Researcher: The target is very short patch repair endonuclease from Pseudomonadota: SVEIYALPGSLLSGNQHQVVKAAVDPDRSYNMSRIRGKDTKPELKMRRALHALGLRFRLHRRDLPGTPDIVLPRWNAVIDIRGCFWHRHAGCRYATMPSSNVTFWKTKFTSNVTRDNRTSESLDKLGWRVAILWECSIRREGENRIAHRLLEWLANGTSHIEI

The starting minibinder has 63 residues: DLEKIIRKLRNLAKRISNFIEEQKTDPWAGSPPAKKLRKLFMKNAPIELRQIIKELKEELKKQ

Predicted complex (target, then binder):
């Protein structure tokens, strides 16, 4: 069952208020080959896998830079799940460049990358441990294996990991 | 750099406090998953502390 730690004013750890309203990827091309009623967003897969390991977390804390996807207060750590296309995963086959509206996309991508860097730096300066998790890694390794790698990272205390 | 080392120490101290508070306030603290995660943290915390001390000693050599 779900471990319940209330956020201020809530009996749930904030999952219901933030999880259901998780931002839909406006570019559905990321999962075009998987469109159908059972498609599960990478964030939901990861939350389920982490919960299965007994980890408890809060979602999208507005008081933190970048409102990280998953916040683990007990471990003073955050996990930010990034779509490879949107956040420009270096060397990744999913970080394609659209052939039309090139100026629009270059501007959009540059803004996203700049914001990502500022967010990570801000979180680090606030003392948070930051895990960056690329969606292609979840696809390649599966959410359960990634969850175990994250648990290992949480336990070893290092400040940063990028999977 | 000394500021990063201090942040690592502060982060570890905060996690120790959080796990202690869990035992006092969390009705599920006695559950098997919670016990396992707490044991994992307690096993690794001294190792992490020794690593931070090693990093601090290396930084002191630069002065």
């Amino acid at each position: 069952s779900v471990e319940i730690y209330a956020l201020p004013g809530s009996l749930l750890s904030g999952n219901q208020h933030q999880v259901v309203k998780a931002a839909v990827d406006p570019d559905r091309s990321y999962n075009m080959s998987r469109i159908r009623g059972k498609d599960t967003k990478p964030e939901l897969k990861m939350r389920r896998a982490l919960h299965a390991l007994g980890l408890r977390f809060r979602l999208h804390r507005r008081d933190l830079p970048g409102t990280p996807d998953i916040v683990l207060p007990r471990w003073n750590a955050v996990i930010d799940i990034r779509g490879c296309f949107w956040h420009r995963h270096a060397g990744c086959r999913y970080a394609t460049m659209p052939s039309s509206n090139v100026t629009f996309w270059k501007t959009k991508f540059t803004s996203n990358v700049t914001r990502d860097n500022r967010t990570s730096e801000s979180l680090d300066k606030l003392g948070w441990r930051v895990a960056i998790l690329w969606e292609c890694s979840i696809r390649r390794e599966g959410e359960n294996r990634i969850a175990h790698r994250l648990l290992e990272w949480l336990a070893n205390g290092t400040s940063h990991i990028e999977i | 750099d000394l500021e990063k080392i201090i942040r690592k120490l502060r982060n570890l101290a905060k996690r120790i406090s959080n796990f202690i508070e869990e035992q006092k306030t969390d009705p599920w603290a006695g559950s098997p998953p919670a016990k396992k995660l707490r044991k994992l943290f307690m096993k690794n915390a001294p190792i992490e502390l020794r690593q931070i001390i090693k990093e601090l000693k290396e930084e002191l050599k630069k002065q």

Where does it sit?

Modeller: Its first helix runs along target R74, W75 and N76, its loop reaches target R56, and its second helix covers a hydrophobic patch around target L55, W75 and L151. All structures and binding outcomes here are computed predictions, not measurements.

Researcher: Binder D26, in the loop, forms a salt bridge with target R56. Does D26E leave affinity intact?

Modeller: No, predicted affinity drops sharply, and no reliable pose emerges. The charge is unchanged, so the extra methylene may spoil the loop's fit.

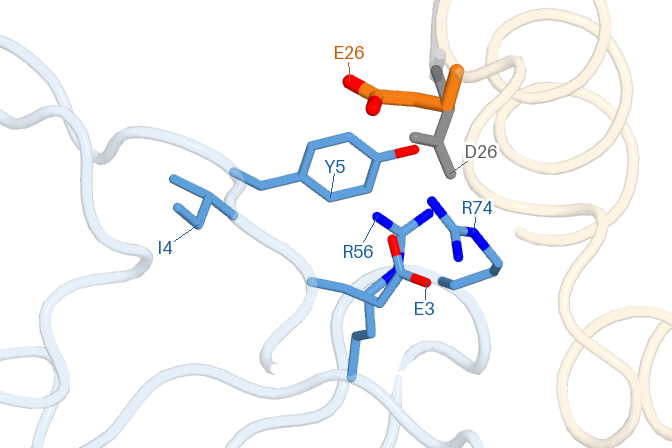
D26E overlaid on the earlier pose near target R56 and R74, with the old side chain gray, the new one orange and target residues blue. Each close-up shows one of several predicted models, with close polar atoms joined by dashes; the description keeps to bonds found in a majority of the models.

Researcher: On the first helix, R15 touches target W75 and R129, F19 lies against target R74 and W75, and E22 pairs with that R74. Should we expect R15K+F19T+E22N to improve the binder?

Modeller: No, expect a steep decline, with no dependable placement. Losing aromatic packing and a salt bridge together may be responsible.

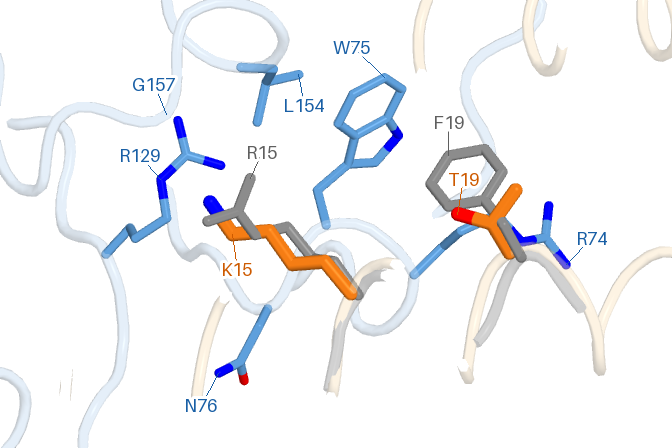
R15K and F19T overlaid on the earlier pose, near target R74, W75 and R129.

Researcher: Binder F19 and E22 meet target R74, while L37 and F41 cover the hydrophobic patch. Does F19K+E22K+L37A+F41L weaken the hold?

Modeller: Yes, the predicted hold is far weaker and the pose uncertain. The lysines probably repel target R74, while the smaller second-helix residues may leave gaps.

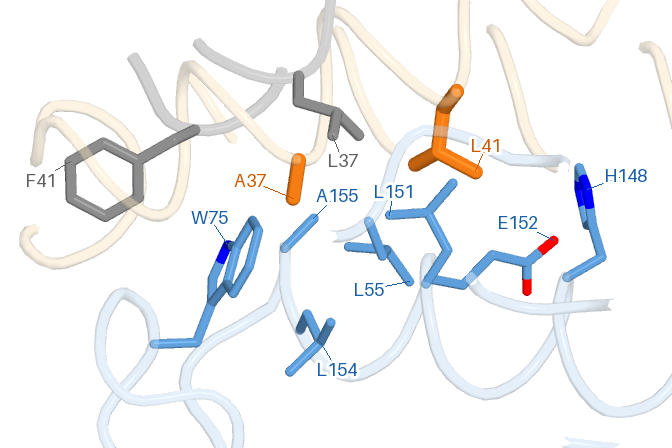
L37A and F41L near target L55, W75 and L151.

Researcher: Binder R15 and F19 both touch target W75, and E48 touches target G157. Does R15Y+F19H+E48Q bind better?

Modeller: No, it is predicted to bind much worse. Without a trustworthy pose, the contacts cannot explain why.

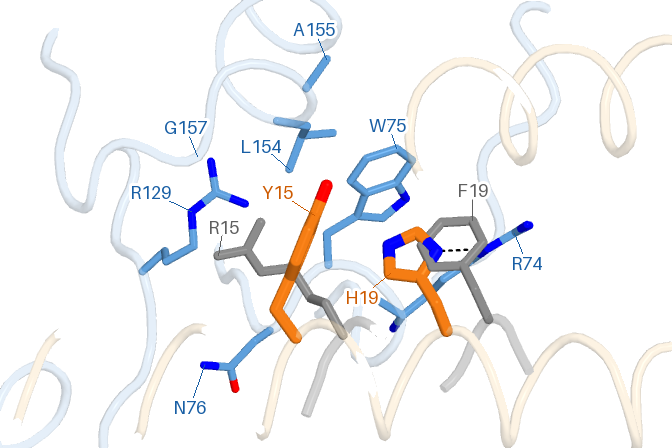
R15Y and F19H near target R74, W75 and R129.

Researcher: Loop residue S31 has no stable contact, while binder L37 and F41 rest on target W75. Does S31R+L37H+F41Y preserve affinity?

Modeller: No, computed affinity falls steeply, and the binder has no clear placement. Polar groups may be costly to bury against this hydrophobic patch.

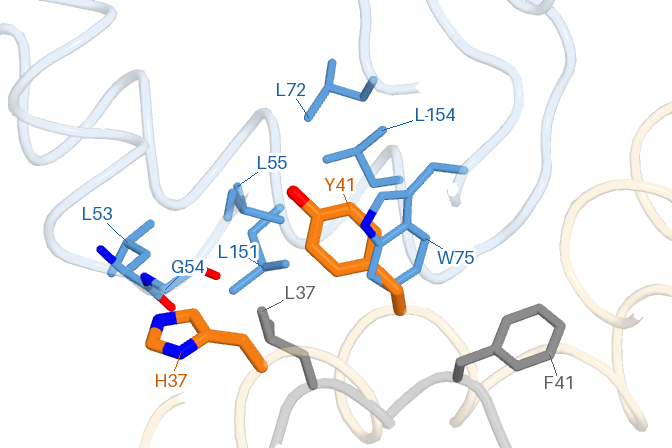
L37H and F41Y overlaid on the earlier pose, near target L55, W75 and L151.

Researcher: Binder N11 hydrogen-bonds to the target backbone at N76 and G127, as N18 does at P73 and R74. Binder E22 pairs with target R74, and N44 touches target A155. Would N11L+N18Y+E22F+N44Y be an improvement?

Modeller: No, expect a large decline, with the pose unresolved. These bulkier, greasier side chains probably cannot replace the close polar interactions.

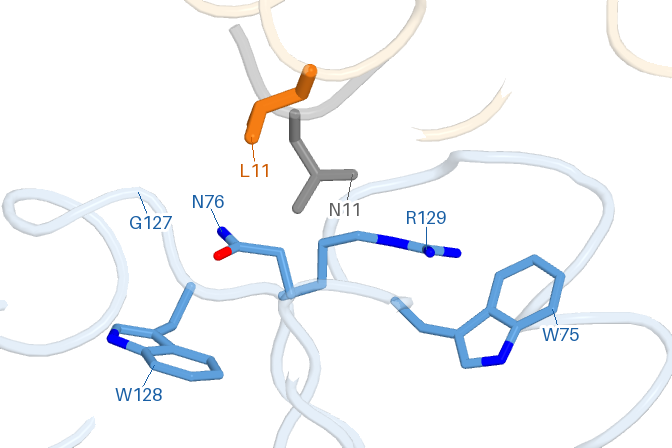
N11L near target N76, G127 and R129.

Researcher: Binder R7 forms a salt bridge with target D124, N11 bonds to the target backbone, L37 covers the patch, and E48 meets target G157. Does R7D+N11M+L37V+E48Q loosen the hold?

Modeller: Yes, the modelled hold is greatly reduced, with no credible pose. Placing an acid near target D124 could contribute, but no mutation is isolated.

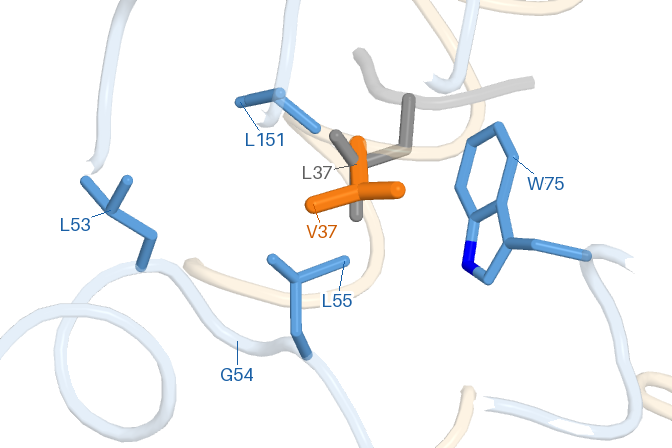
L37V near target L55, W75 and L151.

Researcher: Binder F19 lies against target R74 and W75. Does F19D alone improve binding?

Modeller: No, predicted binding is worse. D19 gains a salt bridge to target R74 but loses W75. Packing also disappears between binder E22 and target R74, and between binder L37 and target W75. An acid here may unsettle its neighbours more than its bridge repays.

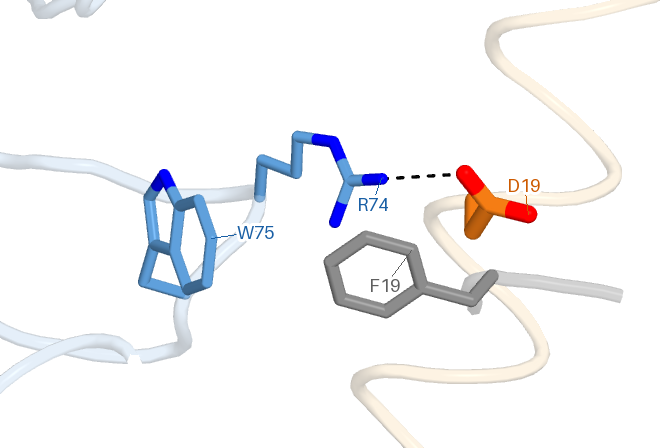
F19D beside target R74 and W75.

Researcher: Binder N11 bonds to the target backbone, D26 pairs with target R56, and P33 grazes target G54. Does affinity survive N11M+D26R+P33R?

Modeller: No, predicted affinity drops heavily, leaving no reliable pose. Repulsion between the new R26 and target R56 is one plausible cause.

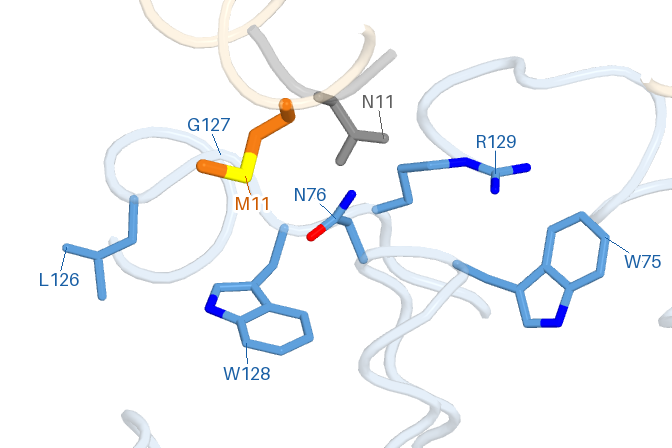
N11M near target N76, G127 and R129.

Researcher: Binder K14 rests on target N76, D26 pairs with target R56, and S31 has no lasting partner. Should K14G+D26E+S31V help?

Modeller: No, expect much weaker binding and an uncertain placement. D26E was damaging alone, and glycine may also destabilize the helix. The starting design remains the incumbent.

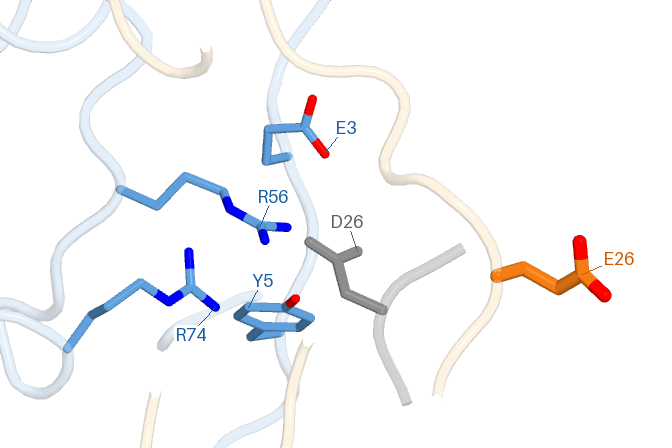
D26E overlaid on the earlier pose, near target R56 and R74.

Researcher: K36, on the binder's second helix, makes no consistent target contact. Does K36R reduce the hold?

Modeller: No, the predicted hold becomes firmer, and this design becomes the incumbent. R36 hydrogen-bonds to the backbone of target L53, probably because arginine reaches farther and offers more donor groups than lysine.

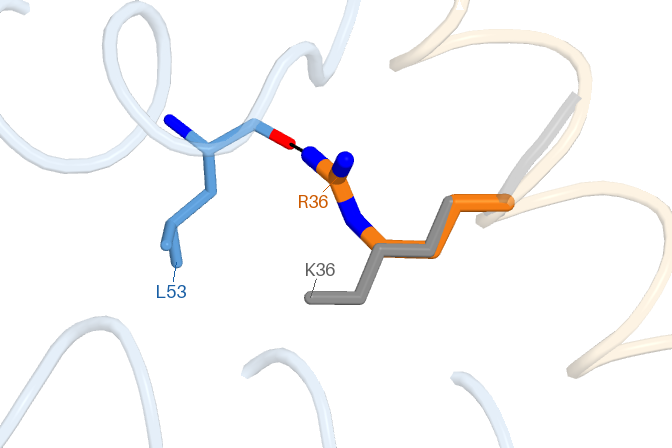
K36R beside target L53.

Researcher: Binder K4 brushes target D124, W28 brushes target R56, and L37 contacts target G54, L55, W75 and L151. Does adding K4A+W28R+L37I improve binding?

Modeller: No, computed binding is worse. A4 has no stable contact, I37 loses target G54, and binder R7 loses target D124 and K125. R28 presses against target R56, so like-charge repulsion may compound those losses.

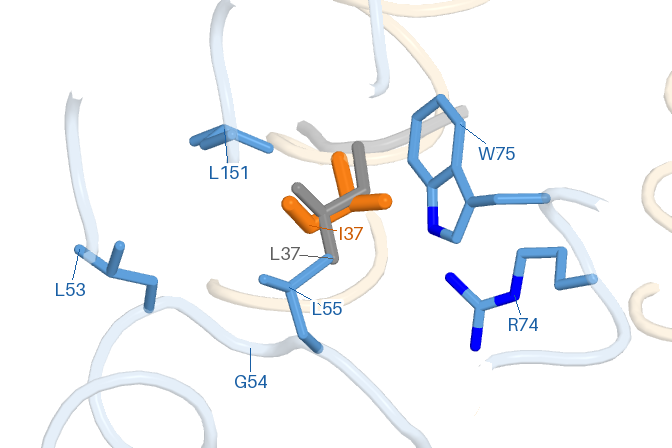
L37I near target G54, L55, W75 and L151.

Researcher: Binder N18 bonds to the backbone of target P73 and R74, N44 touches target A155, and I47 has no regular partner. Does N18D+N44R+I47K leave the incumbent's affinity intact?

Modeller: Predicted affinity actually increases, and all three mutations carry forward. D18 trades its backbone bonds for a salt bridge with target R74. R44 lies against target W75 and A155 and hydrogen-bonds to the target backbone at L154, A155 and G157, despite the nearby positive charge of target R129. K47 only skims target N156.

The pose shifts too: binder R15 gains target R74 and N76, while R7 loses its bonds to target D124 and its packing on K125. Arginine suits the exposed carbonyls at a helix end, so R44 may matter, though its share cannot be separated.

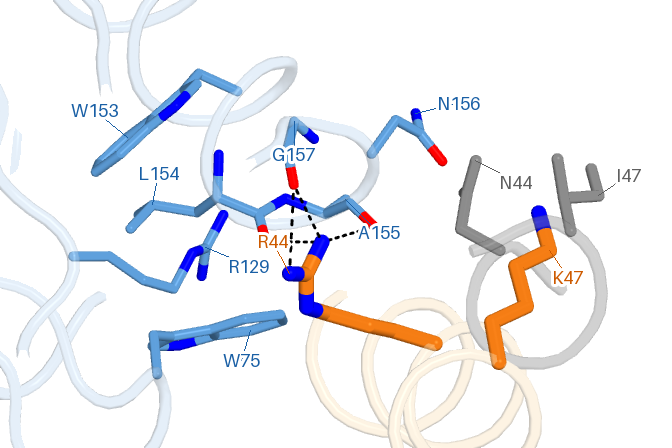
N44R and I47K near target W75, L154, A155, N156 and G157.

Researcher: Binder R15 now touches target R74 and N76 and bonds to that R74's backbone. If we introduced R15T, should we expect improvement?

Modeller: No, expect a decline. T15 keeps the packing but loses the hydrogen bond, probably because threonine is too short. New contacts from binder K4, R7 and N11 apparently do not compensate, so R15 stays.

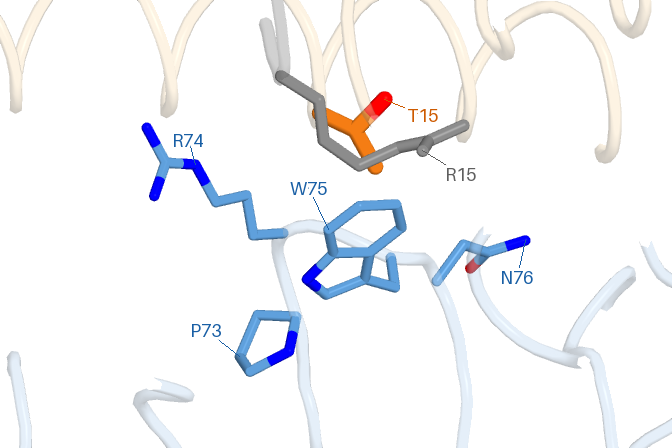
R15T near target R74 and N76.

Researcher: Binder F19 still rests on target R74 and W75. Does F19A weaken the hold?

Modeller: No, the modelled hold strengthens, making this the incumbent. A19 touches only target R74, which binder F41 now reaches too. Removing the ring may let the surfaces settle together. Aspartate fared worse here, albeit in an earlier background, suggesting that a small residue helps when uncharged.

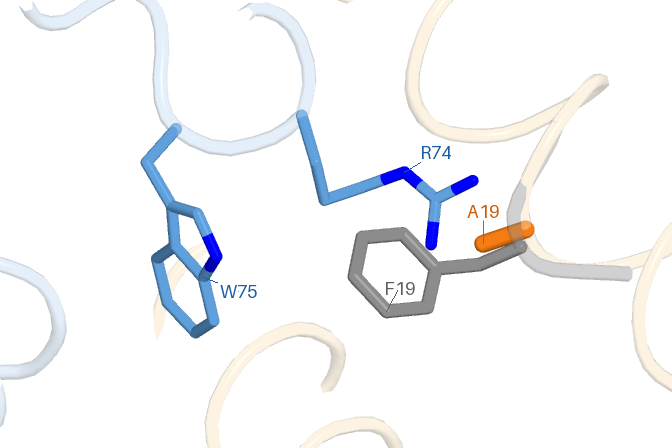
F19A beside target R74 and W75.

Researcher: Binder R7 now bonds to the backbone of target K125, L37 touches target G54, L55 and L151, and K14 and Q51 lack stable contacts. Does R7K+K14D+L37V+Q51E bind better?

Modeller: Yes, predicted binding goes up, and this becomes the incumbent. V37 keeps leucine's contacts and adds target W75, while K7, D14 and E51 have no steady partners. Binder W28 settles against target H51 and G54, D18 renews its bridge to target R74, and L40 loses target A155.

Valine may fit the shifted pose better, and added negative charge may suit this arginine-rich site. Neither is isolated, and L37V also appeared in a much poorer design.

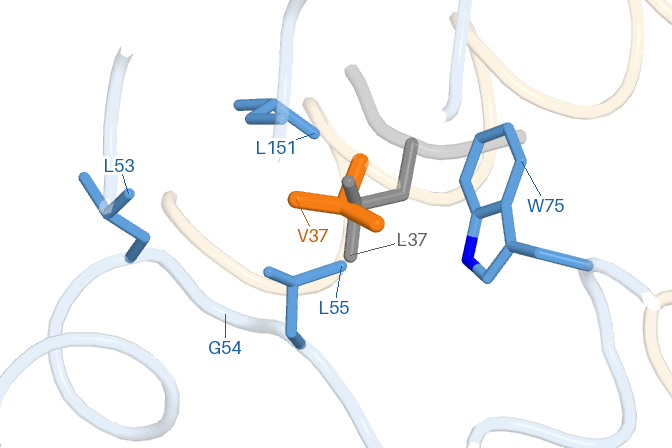
L37V near target G54, L55, W75 and L151.

Researcher: Binder K47 just grazes target N156. Does K47Q leave affinity intact?

Modeller: Yes, predicted affinity is about the same, and the incumbent stays. Q47 makes no persistent contact, suggesting that this edge position contributes little.

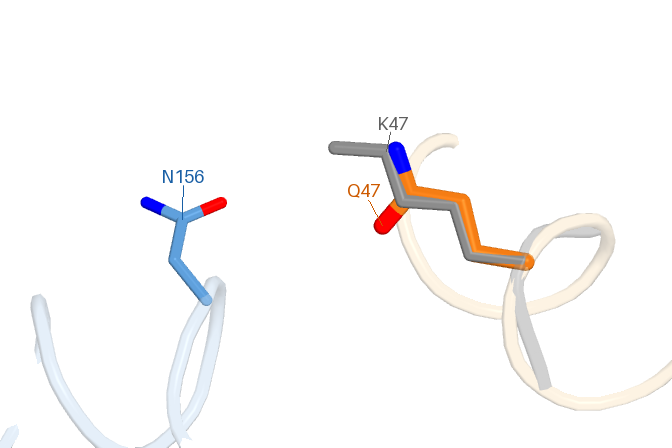
K47Q near target N156.

Researcher: Which design is best overall?

Modeller: The one carrying R7K+K14D+N18D+F19A+K36R+L37V+N44R+I47K+Q51E, which has a confidently modelled interface and is predicted to bind far better than the start. Its sequence is: DLEKIIKKLRNLADRISDAIEEQKTDPWAGSPPAKRVRKLFMKRAPKELREIIKELKEELKKQ

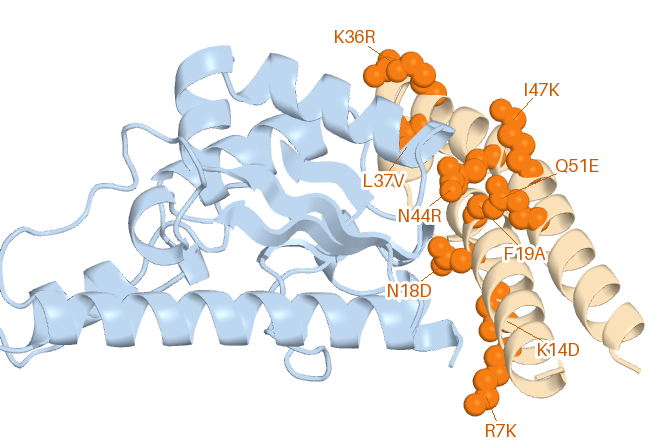
The final complex, with the target pale blue, the binder pale orange and side chains that differ from the start as orange spheres.

Researcher: What does this target want from a binder?

Modeller: The predictions favor a first helix that surrounds target R74: arginine at 15 to reach its backbone, acids at 18 and 22 to pair with its charge, and a small, uncharged residue at 19. Binder E22 also pairs with target R56, while loop residue W28 covers target H51 and G54.

On the second helix, they favor hydrophobic V37, L40 and F41 over the patch formed by target L55, W75 and L151, with R44 bonding to the target backbone around A155. Arginine at 36 helps when introduced, although its bond is not among the final contacts.

They disfavor aspartate at binder position 19, threonine at 15 and, in the starting pose, glutamate at 26. Less certainly, because the evidence comes from combined mutations, they discourage positive charges at 19, 22, 26 or 28, facing target R74 and R56, and polar groups at 37 and 41.